# A nanobody against a Coregonus TLDc domain

How do you grip a surface where charged and oily groups sit side by side? On this TLDc domain-containing protein from Coregonus, aspartates lie among leucines and isoleucines. A binder must give the carboxylates hydrogen-bond partners as it displaces their water, while also covering their nonpolar neighbours.

Here is the target: MGGMDCSTSTLTVIRDNYGQVFGAFCPTTLRISLSYYGTGHTFLFSFSPQLQVYEWKFSNSFFVKGSPDYLAFGGGGGLFGLWLDDGLIHGRSQRCDTFDNDVLSSSDDFLINDLEVWAIS

And here is the starting nanobody: QVQLVESGGGLVQPGGSLRLSCAASGFTISDYGMYWVRQAPGKGPEWLSHMSASSGTTKYTDSVKGRFTISRDNAKNTLYLQMNSLKPDDTAVYYCVAGTWLSLGTKYWGQGTQVTVSS

This is the structural model for those sequences.
């Protein structure tokens, strides 16, 4: 992965009910897992008001979590950088230790108006 | 093949109660996030309640918290919304919605059931 060969990376892009655009990059496909996965190449981003990229702060390895009940990026202390519910209807964003991110939406809680997931090789 | 069918709507007076049902076929409701959403005339959809697929954890929007209760019966593959203390502002078409993030945003919607709260 990374510099050795092409692998499938995933870019998740969200436009919320406030009109804000943000998301996450993950160096692997999204899947159900009992534990966090991904690598330190995982990052969060926001376009509001200008492009901001939140990279790994080397604080923990809590990059991506996929459970039947939610999909999340970044963690620590019970907080998620970007959290999406099982139906991709409701989301949350809070500052998390992994990325030391700003809240990605205009509010901690948001509704997902549009979502795109891109496979990148 | 996949179908969600709501029922139980109708006309009630303010302060009254209704129980909506959503019968699912073609999939198992406990594998999906299940939602109730309503749409009043001339307004956008309002997402009211959610039941998580695996854990069955429930959440409610503030406008219905304490008055509405989401539940499911997995043996009947049916989702419910118990609506108490109904107000004229609750008048809307009510939809049952199912989704999973594994389908990357594909959602299944019922046809809706009309609830009218009026004296």

All the structures and binding effects we will discuss come from computation, and none from experiment. Numbering runs sequentially along each chain, with no antibody scheme.

At the outset, the binder's CDR1 and CDR2 face the target's D69, D85 and D86. W101, in CDR3, nestles among the target's L30, I32, L71 and L88. We compare each mutant with the baseline, the best design so far.

## Around the target's D86 and I89

We begin with G33R+Y35L+S54L. In CDR1, G33 grazes the target's D86, while Y35 hydrogen-bonds to D85, D86 and the G87 backbone. S54, in CDR2, meets P68 and D69. The mutant is predicted to bind much worse. It has no reliable pose, and we cannot apportion blame among simultaneous mutations.

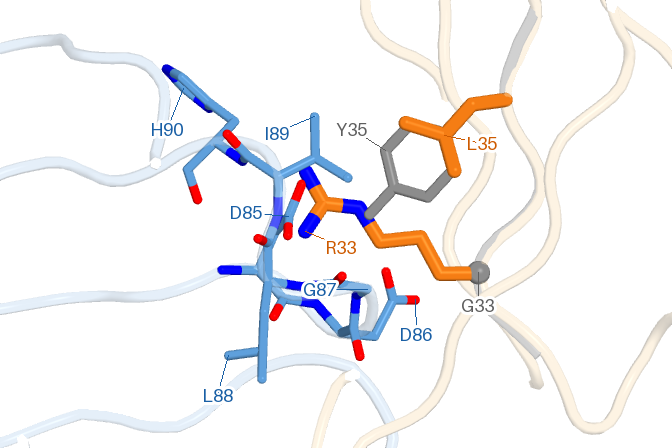
G33R and Y35L overlaid on the baseline pose near target residues D85 to H90, with old side chains gray, new ones orange and the target blue. Only one of the repeated predictions is pictured each time, with dashes for its possible hydrogen bonds; the description keeps to bonds found in a majority of the models.

K107Y changes a CDR3 lysine that rests against the target's I89. Predicted binding gets worse. The tyrosine keeps that contact and adds a hydrogen bond to the G87 backbone, so the contacts do not explain the loss.

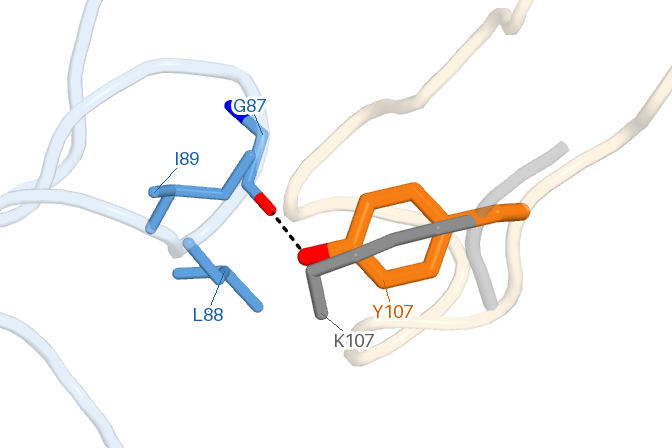
K107Y beside the target's G87, L88 and I89.

Next is G33L+M51R+K59F. G33 and CDR2's M51 only brush the target's D86, and K59 sits near the like-charged R92. The prediction is much worse binding, with no dependable pose. Any benefit from removing that repulsion is hidden.

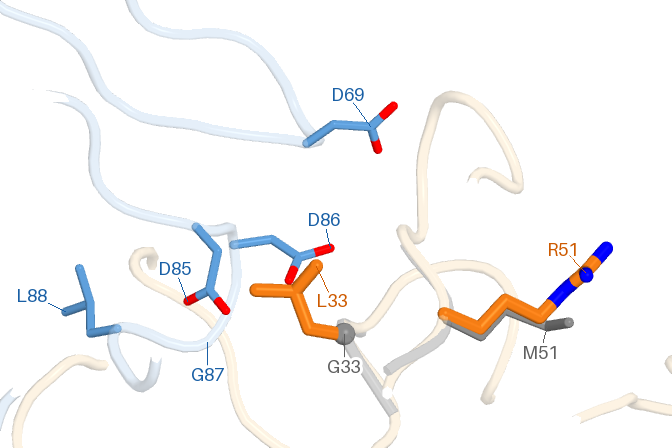
G33L and M51R overlaid on the baseline pose near the target's D69, D85 and D86.

G33D changes only the glycine at the edge of the target's D86. This mutant is predicted to bind much worse, and its placement is uncertain. The new carboxylate may repel D86, or there may be no room for a side chain.

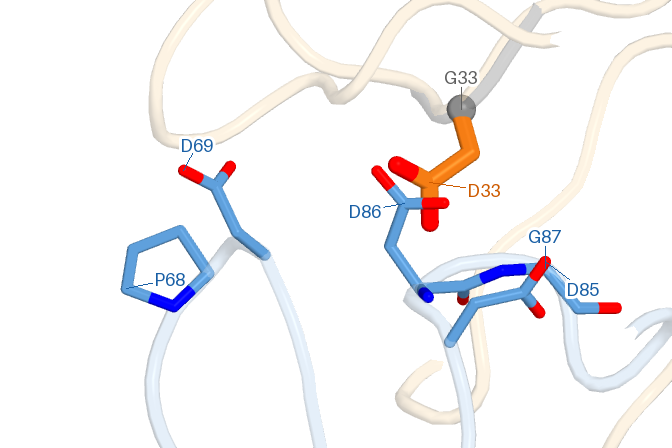
G33D overlaid on the baseline pose near the target's D69, D85 and D86.

## The target's aspartates and the neighbouring I89

H50R replaces a CDR2 histidine that lies against the target's D85 and hydrogen-bonds to D86. Binding is predicted to be much worse. Yet the arginine forms salt bridges with both aspartates and a hydrogen bond to the D69 backbone. Perhaps those cannot repay the cost of burying a larger, charged group.

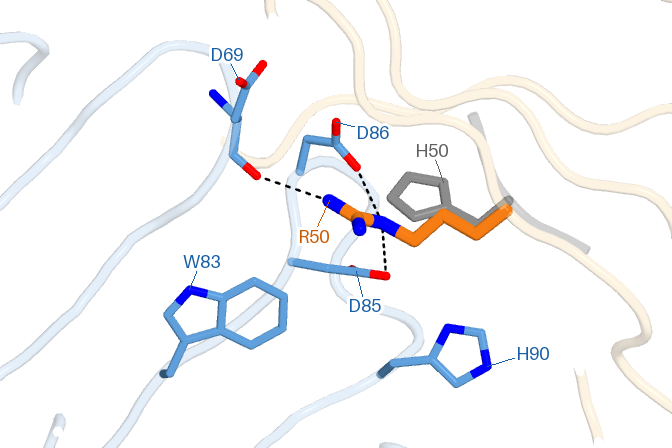
H50R with the target's D69, W83, D85, D86 and H90.

H50Y puts a different ring in place of that histidine beside D85 and D86. Again we get much worse predicted binding, now without a credible pose. Both replacements are bigger than histidine, which suggests a tight space.

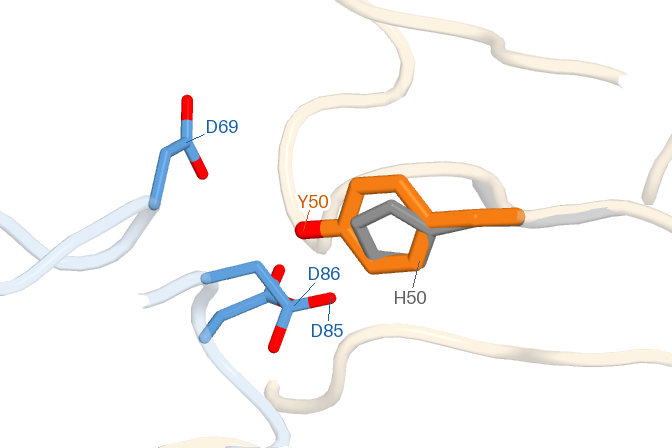
H50Y overlaid on the baseline pose near the target's D69, D85 and D86.

K107L returns to the lysine on the target's I89. The mutant is predicted to bind better and becomes the baseline. Leucine keeps the contact, and plausibly suits isoleucine because it has neither lysine's charge nor tyrosine's bulk.

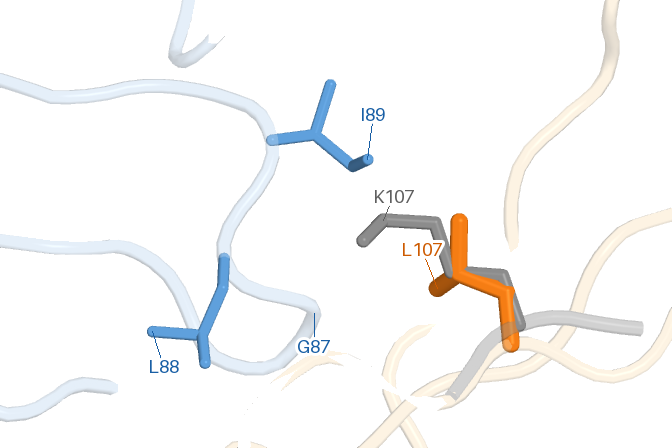
K107L beside the target's G87, L88 and I89.

Now consider H50R+S52K+G99N. Here H50 touches the target's D85, D86 and H90, S52 in CDR2 meets D69, and G99 in CDR3 skims D86 and G87. Predicted binding is much worse, and no clear pose emerges. H50R was damaging alone, so we learn little about its companions.

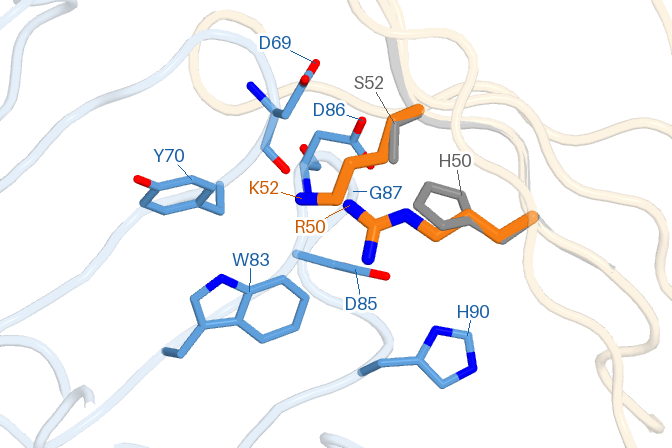
H50R and S52K overlaid on the baseline pose near the target's D69, D85 and D86.

G33Y+S55G+T100S alters the glycine by the target's D86, a CDR2 serine hydrogen-bonded to D69, and a CDR3 threonine whose backbone bonds to that of D86. This combination is predicted to bind much worse. It cannot be placed reliably; crowding at position 33 is one possible cause.

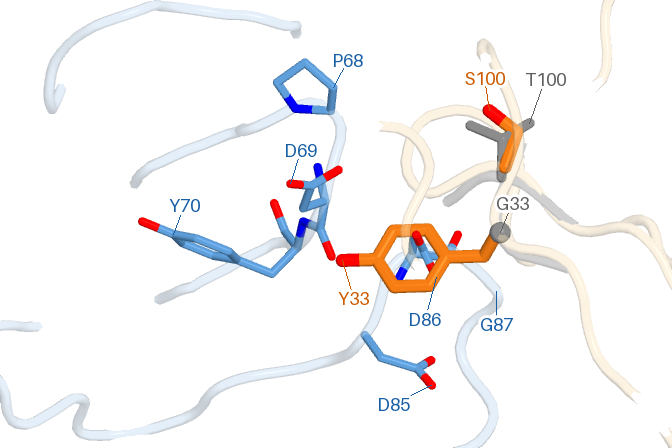
G33Y and T100S overlaid on the baseline pose near the target's D69, D85 and D86.

G33P+S55I+L107S changes the same glycine and serine, along with the leucine on the target's I89. Much worse binding is predicted, with no trustworthy pose. Each mutation could contribute, since proline constrains the backbone, isoleucine lacks a hydroxyl, and serine offers little nonpolar surface.

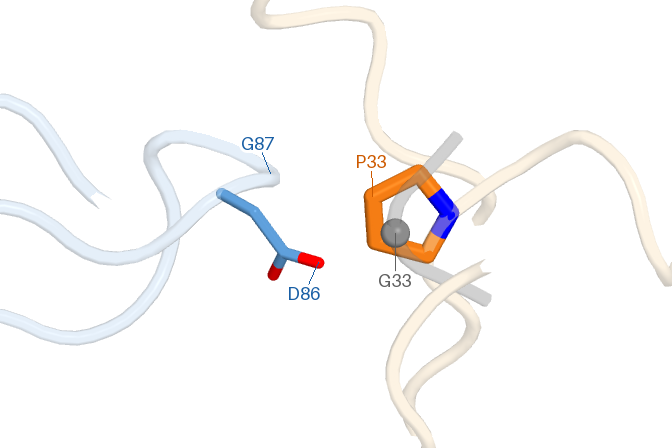
G33P near the target's D86 and G87.

## CDR1 and CDR2 across the target's D69 and D86

In S52M+A53G+S103E, the old S52 touches the target's D69, the A53 backbone hydrogen-bonds to D69 and D86, and S103 in CDR3 has no lasting contact. This mutant is predicted to bind better, so all three mutations join the baseline. M52 also reaches the target's W83, G53 keeps the backbone bonds, and E103 still makes no steady contact. D86 gains a hydrogen bond from the G33 backbone and loses the one from Y35. Methionine against an aromatic ring is an appealing explanation, but no mutant isolates it.

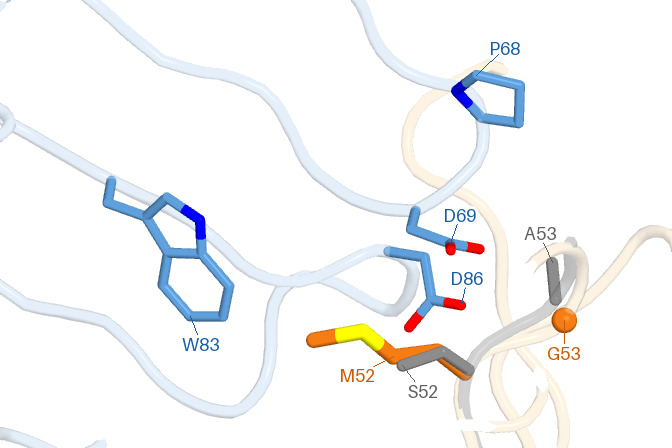
S52M and A53G with the target's P68, D69, W83 and D86.

Y35A+M52V+T100N changes the tyrosine spanning the target's D85, G87, I89 and H90, the methionine on D69 and W83, and a threonine now just grazing D86 and G87. The prediction is for much worse binding. A35 retains only I89, V52 trades W83 for D86, and N100 stays marginal. G53 and S54 lose their backbone bonds to D69, W47 moves from the target's I89 to H90, and the framework's V37 and P45 meet the target's L111. The smaller side chains seem to let the binder shift.

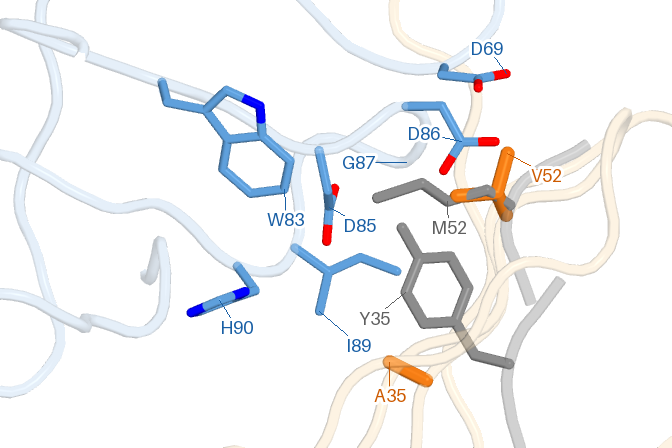
Y35A and M52V with the target's D69, W83, D85, D86 and I89.

G33N replaces the glycine whose backbone now hydrogen-bonds to the target's D86. It is predicted to bind much worse and finds no convincing pose. Asparagine is neutral, so charge repulsion cannot be the whole story here. Lack of room would fit every replacement we have seen.

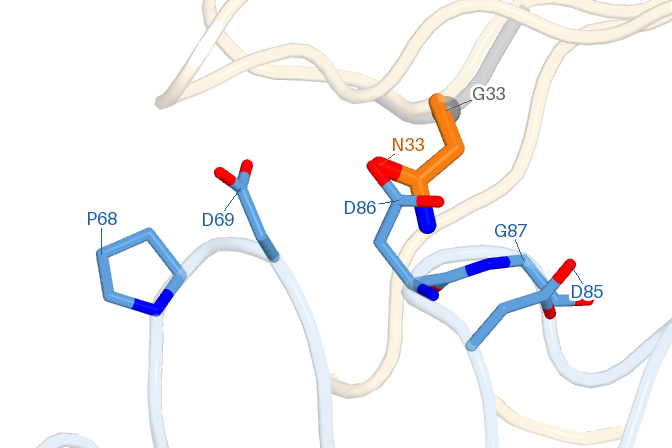
G33N overlaid on the baseline pose near the target's D69, D85 and D86.

## CDR2 at the target's P68

S54N changes a serine that leans on the target's P68 and hydrogen-bonds to D69 through its backbone. Predicted binding is about the same, and the baseline stands. Asparagine keeps both interactions, although neighbouring G53 loses its bond to D69.

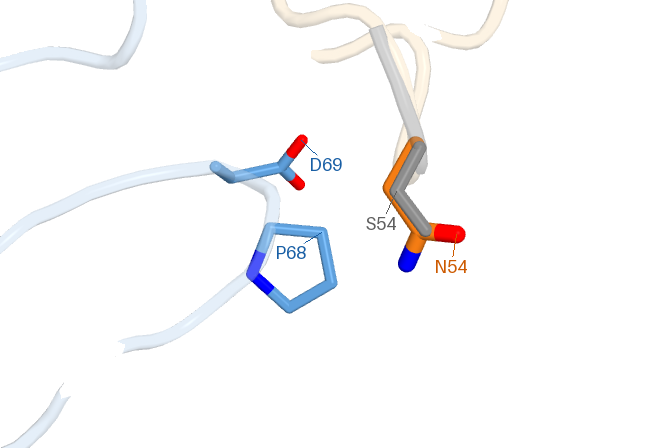
S54N beside the target's P68 and D69.

S54R puts a long, positive side chain at that same P68 and D69 contact. This too leaves predicted binding essentially unchanged, so we keep serine. The contacts persist with no new salt bridge, suggesting that this position works mainly through its backbone.

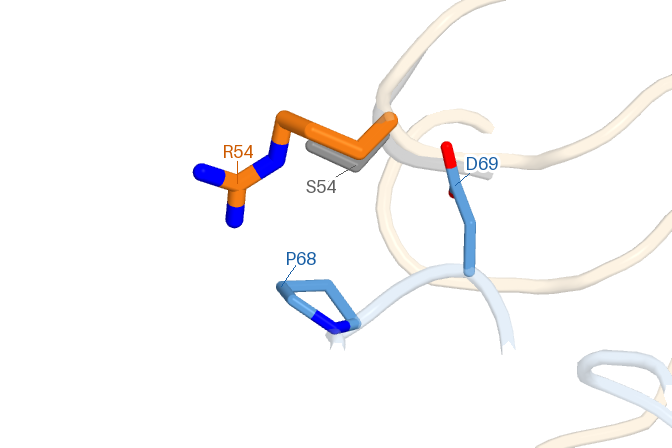
S54R beside the target's P68 and D69.

## CDR3 at the target's I32 and V117

L102N replaces the leucine lying against the target's I32. The mutant is predicted to bind worse. Asparagine still touches I32, but a short polar side chain probably covers it poorly.

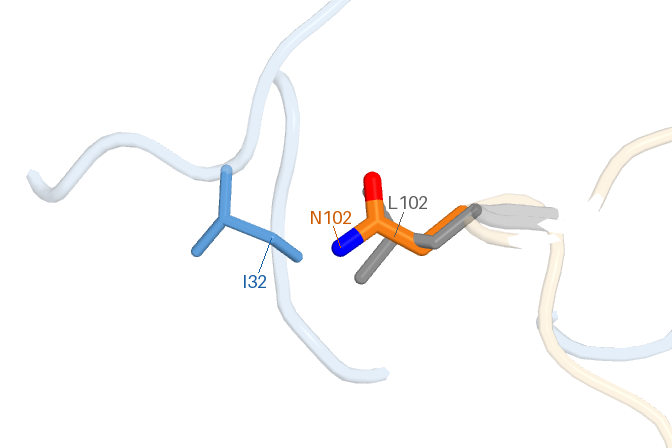
L102N against the target's I32.

L102Q swaps the same leucine on I32 for a longer amide. We see no real change in predicted binding, and leucine stays. Glutamine also keeps the contact, and its extra methylene may supply nonpolar surface that asparagine lacks.

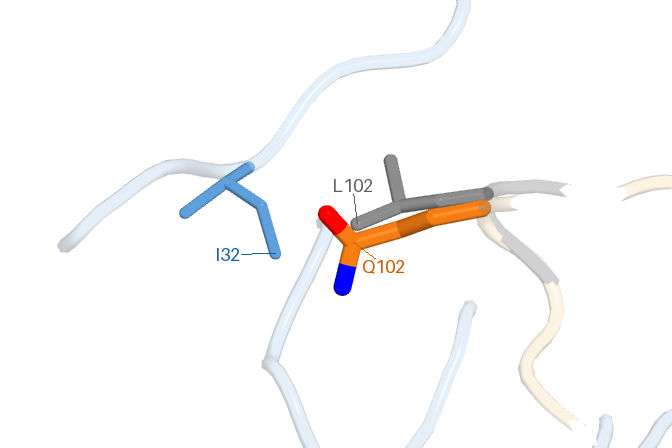
L102Q against the target's I32.

L104P changes a leucine that touches the target's V117. Better binding is predicted, and the proline enters the baseline. It keeps the V117 contact and adds none, so the contacts leave the gain unexplained. Proline may stiffen CDR3 in a suitable shape.

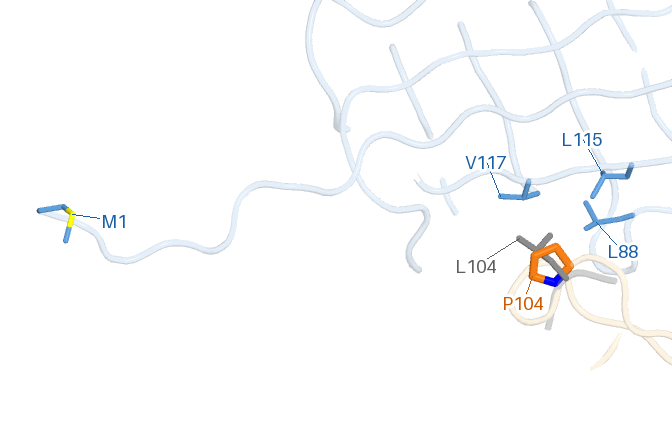
L104P with the target's M1, L88, L115 and V117.

## CDR1 at the target's D85

Y35W replaces the tyrosine that hydrogen-bonds to the target's D85 and G87 backbone and touches I89 and H90. Predicted binding is much worse. Tryptophan contacts D86, G87 and I89 but loses both hydrogen bonds. T100 gains a backbone bond to D86, while G53 loses one to D69. Tyrosine's size and hydroxyl probably matter together, a pairing that no replacement here reproduces.

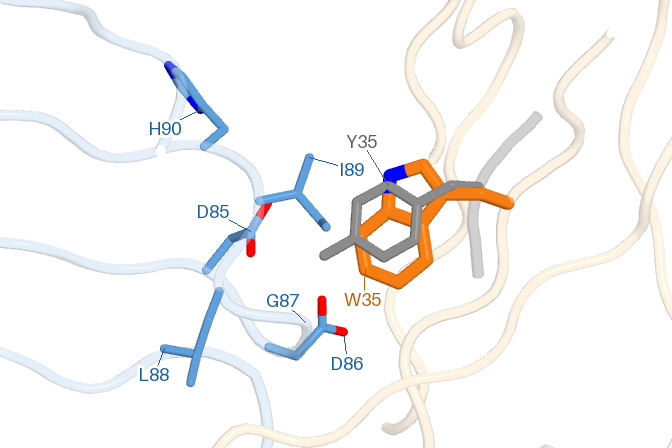
Y35W with target residues D85 to H90.

## What this target wants

The best design carries S52M+A53G+S103E+L104P+K107L. It has a confidently modelled interface and is predicted to bind much better than the starting nanobody.

Its sequence is: QVQLVESGGGLVQPGGSLRLSCAASGFTISDYGMYWVRQAPGKGPEWLSHMMGSSGTTKYTDSVKGRFTISRDNAKNTLYLQMNSLKPDDTAVYYCVAGTWLEPGTLYWGQGTQVTVSS

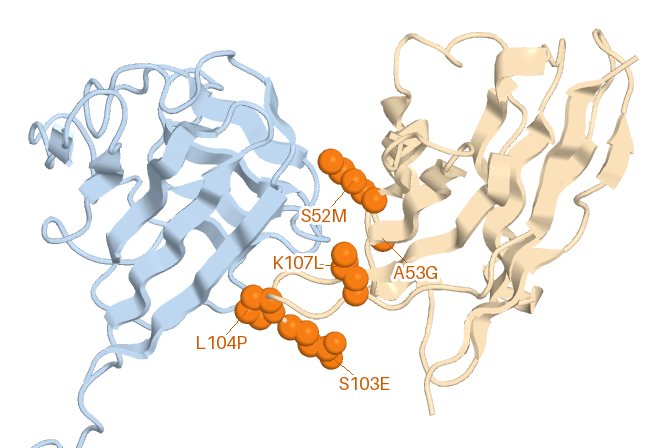
The whole final complex, with the target pale blue, the binder pale orange and side chains that differ from the start as orange spheres.

Around the target's aspartates, the predictions favor closely fitting hydrogen-bond partners. On the binder, that means glycine at 33, tyrosine at 35 and histidine at 50. The backbone of positions 53 to 55 and the S55 hydroxyl serve the target's D69, while position 54 tolerates asparagine or arginine.

For the nonpolar surface, they favor leucine at 107, joining W47 on the target's I89, proline at 104 against V117, and leucine or glutamine at 102 against I32. M52 reaches the target's W83, though its support comes only in combination with G53 and E103. W101 makes broad nonpolar contacts and hydrogen-bonds to the target's backbone, but it is never mutated, so its importance is inferred from the structure.

The predictions argue against any side chain at 33, bigger residues at 50, losing the tyrosine at 35, asparagine at 102 and tyrosine at 107. Here, an extra salt bridge or hydrogen bond appears to count for less than a side chain that fits.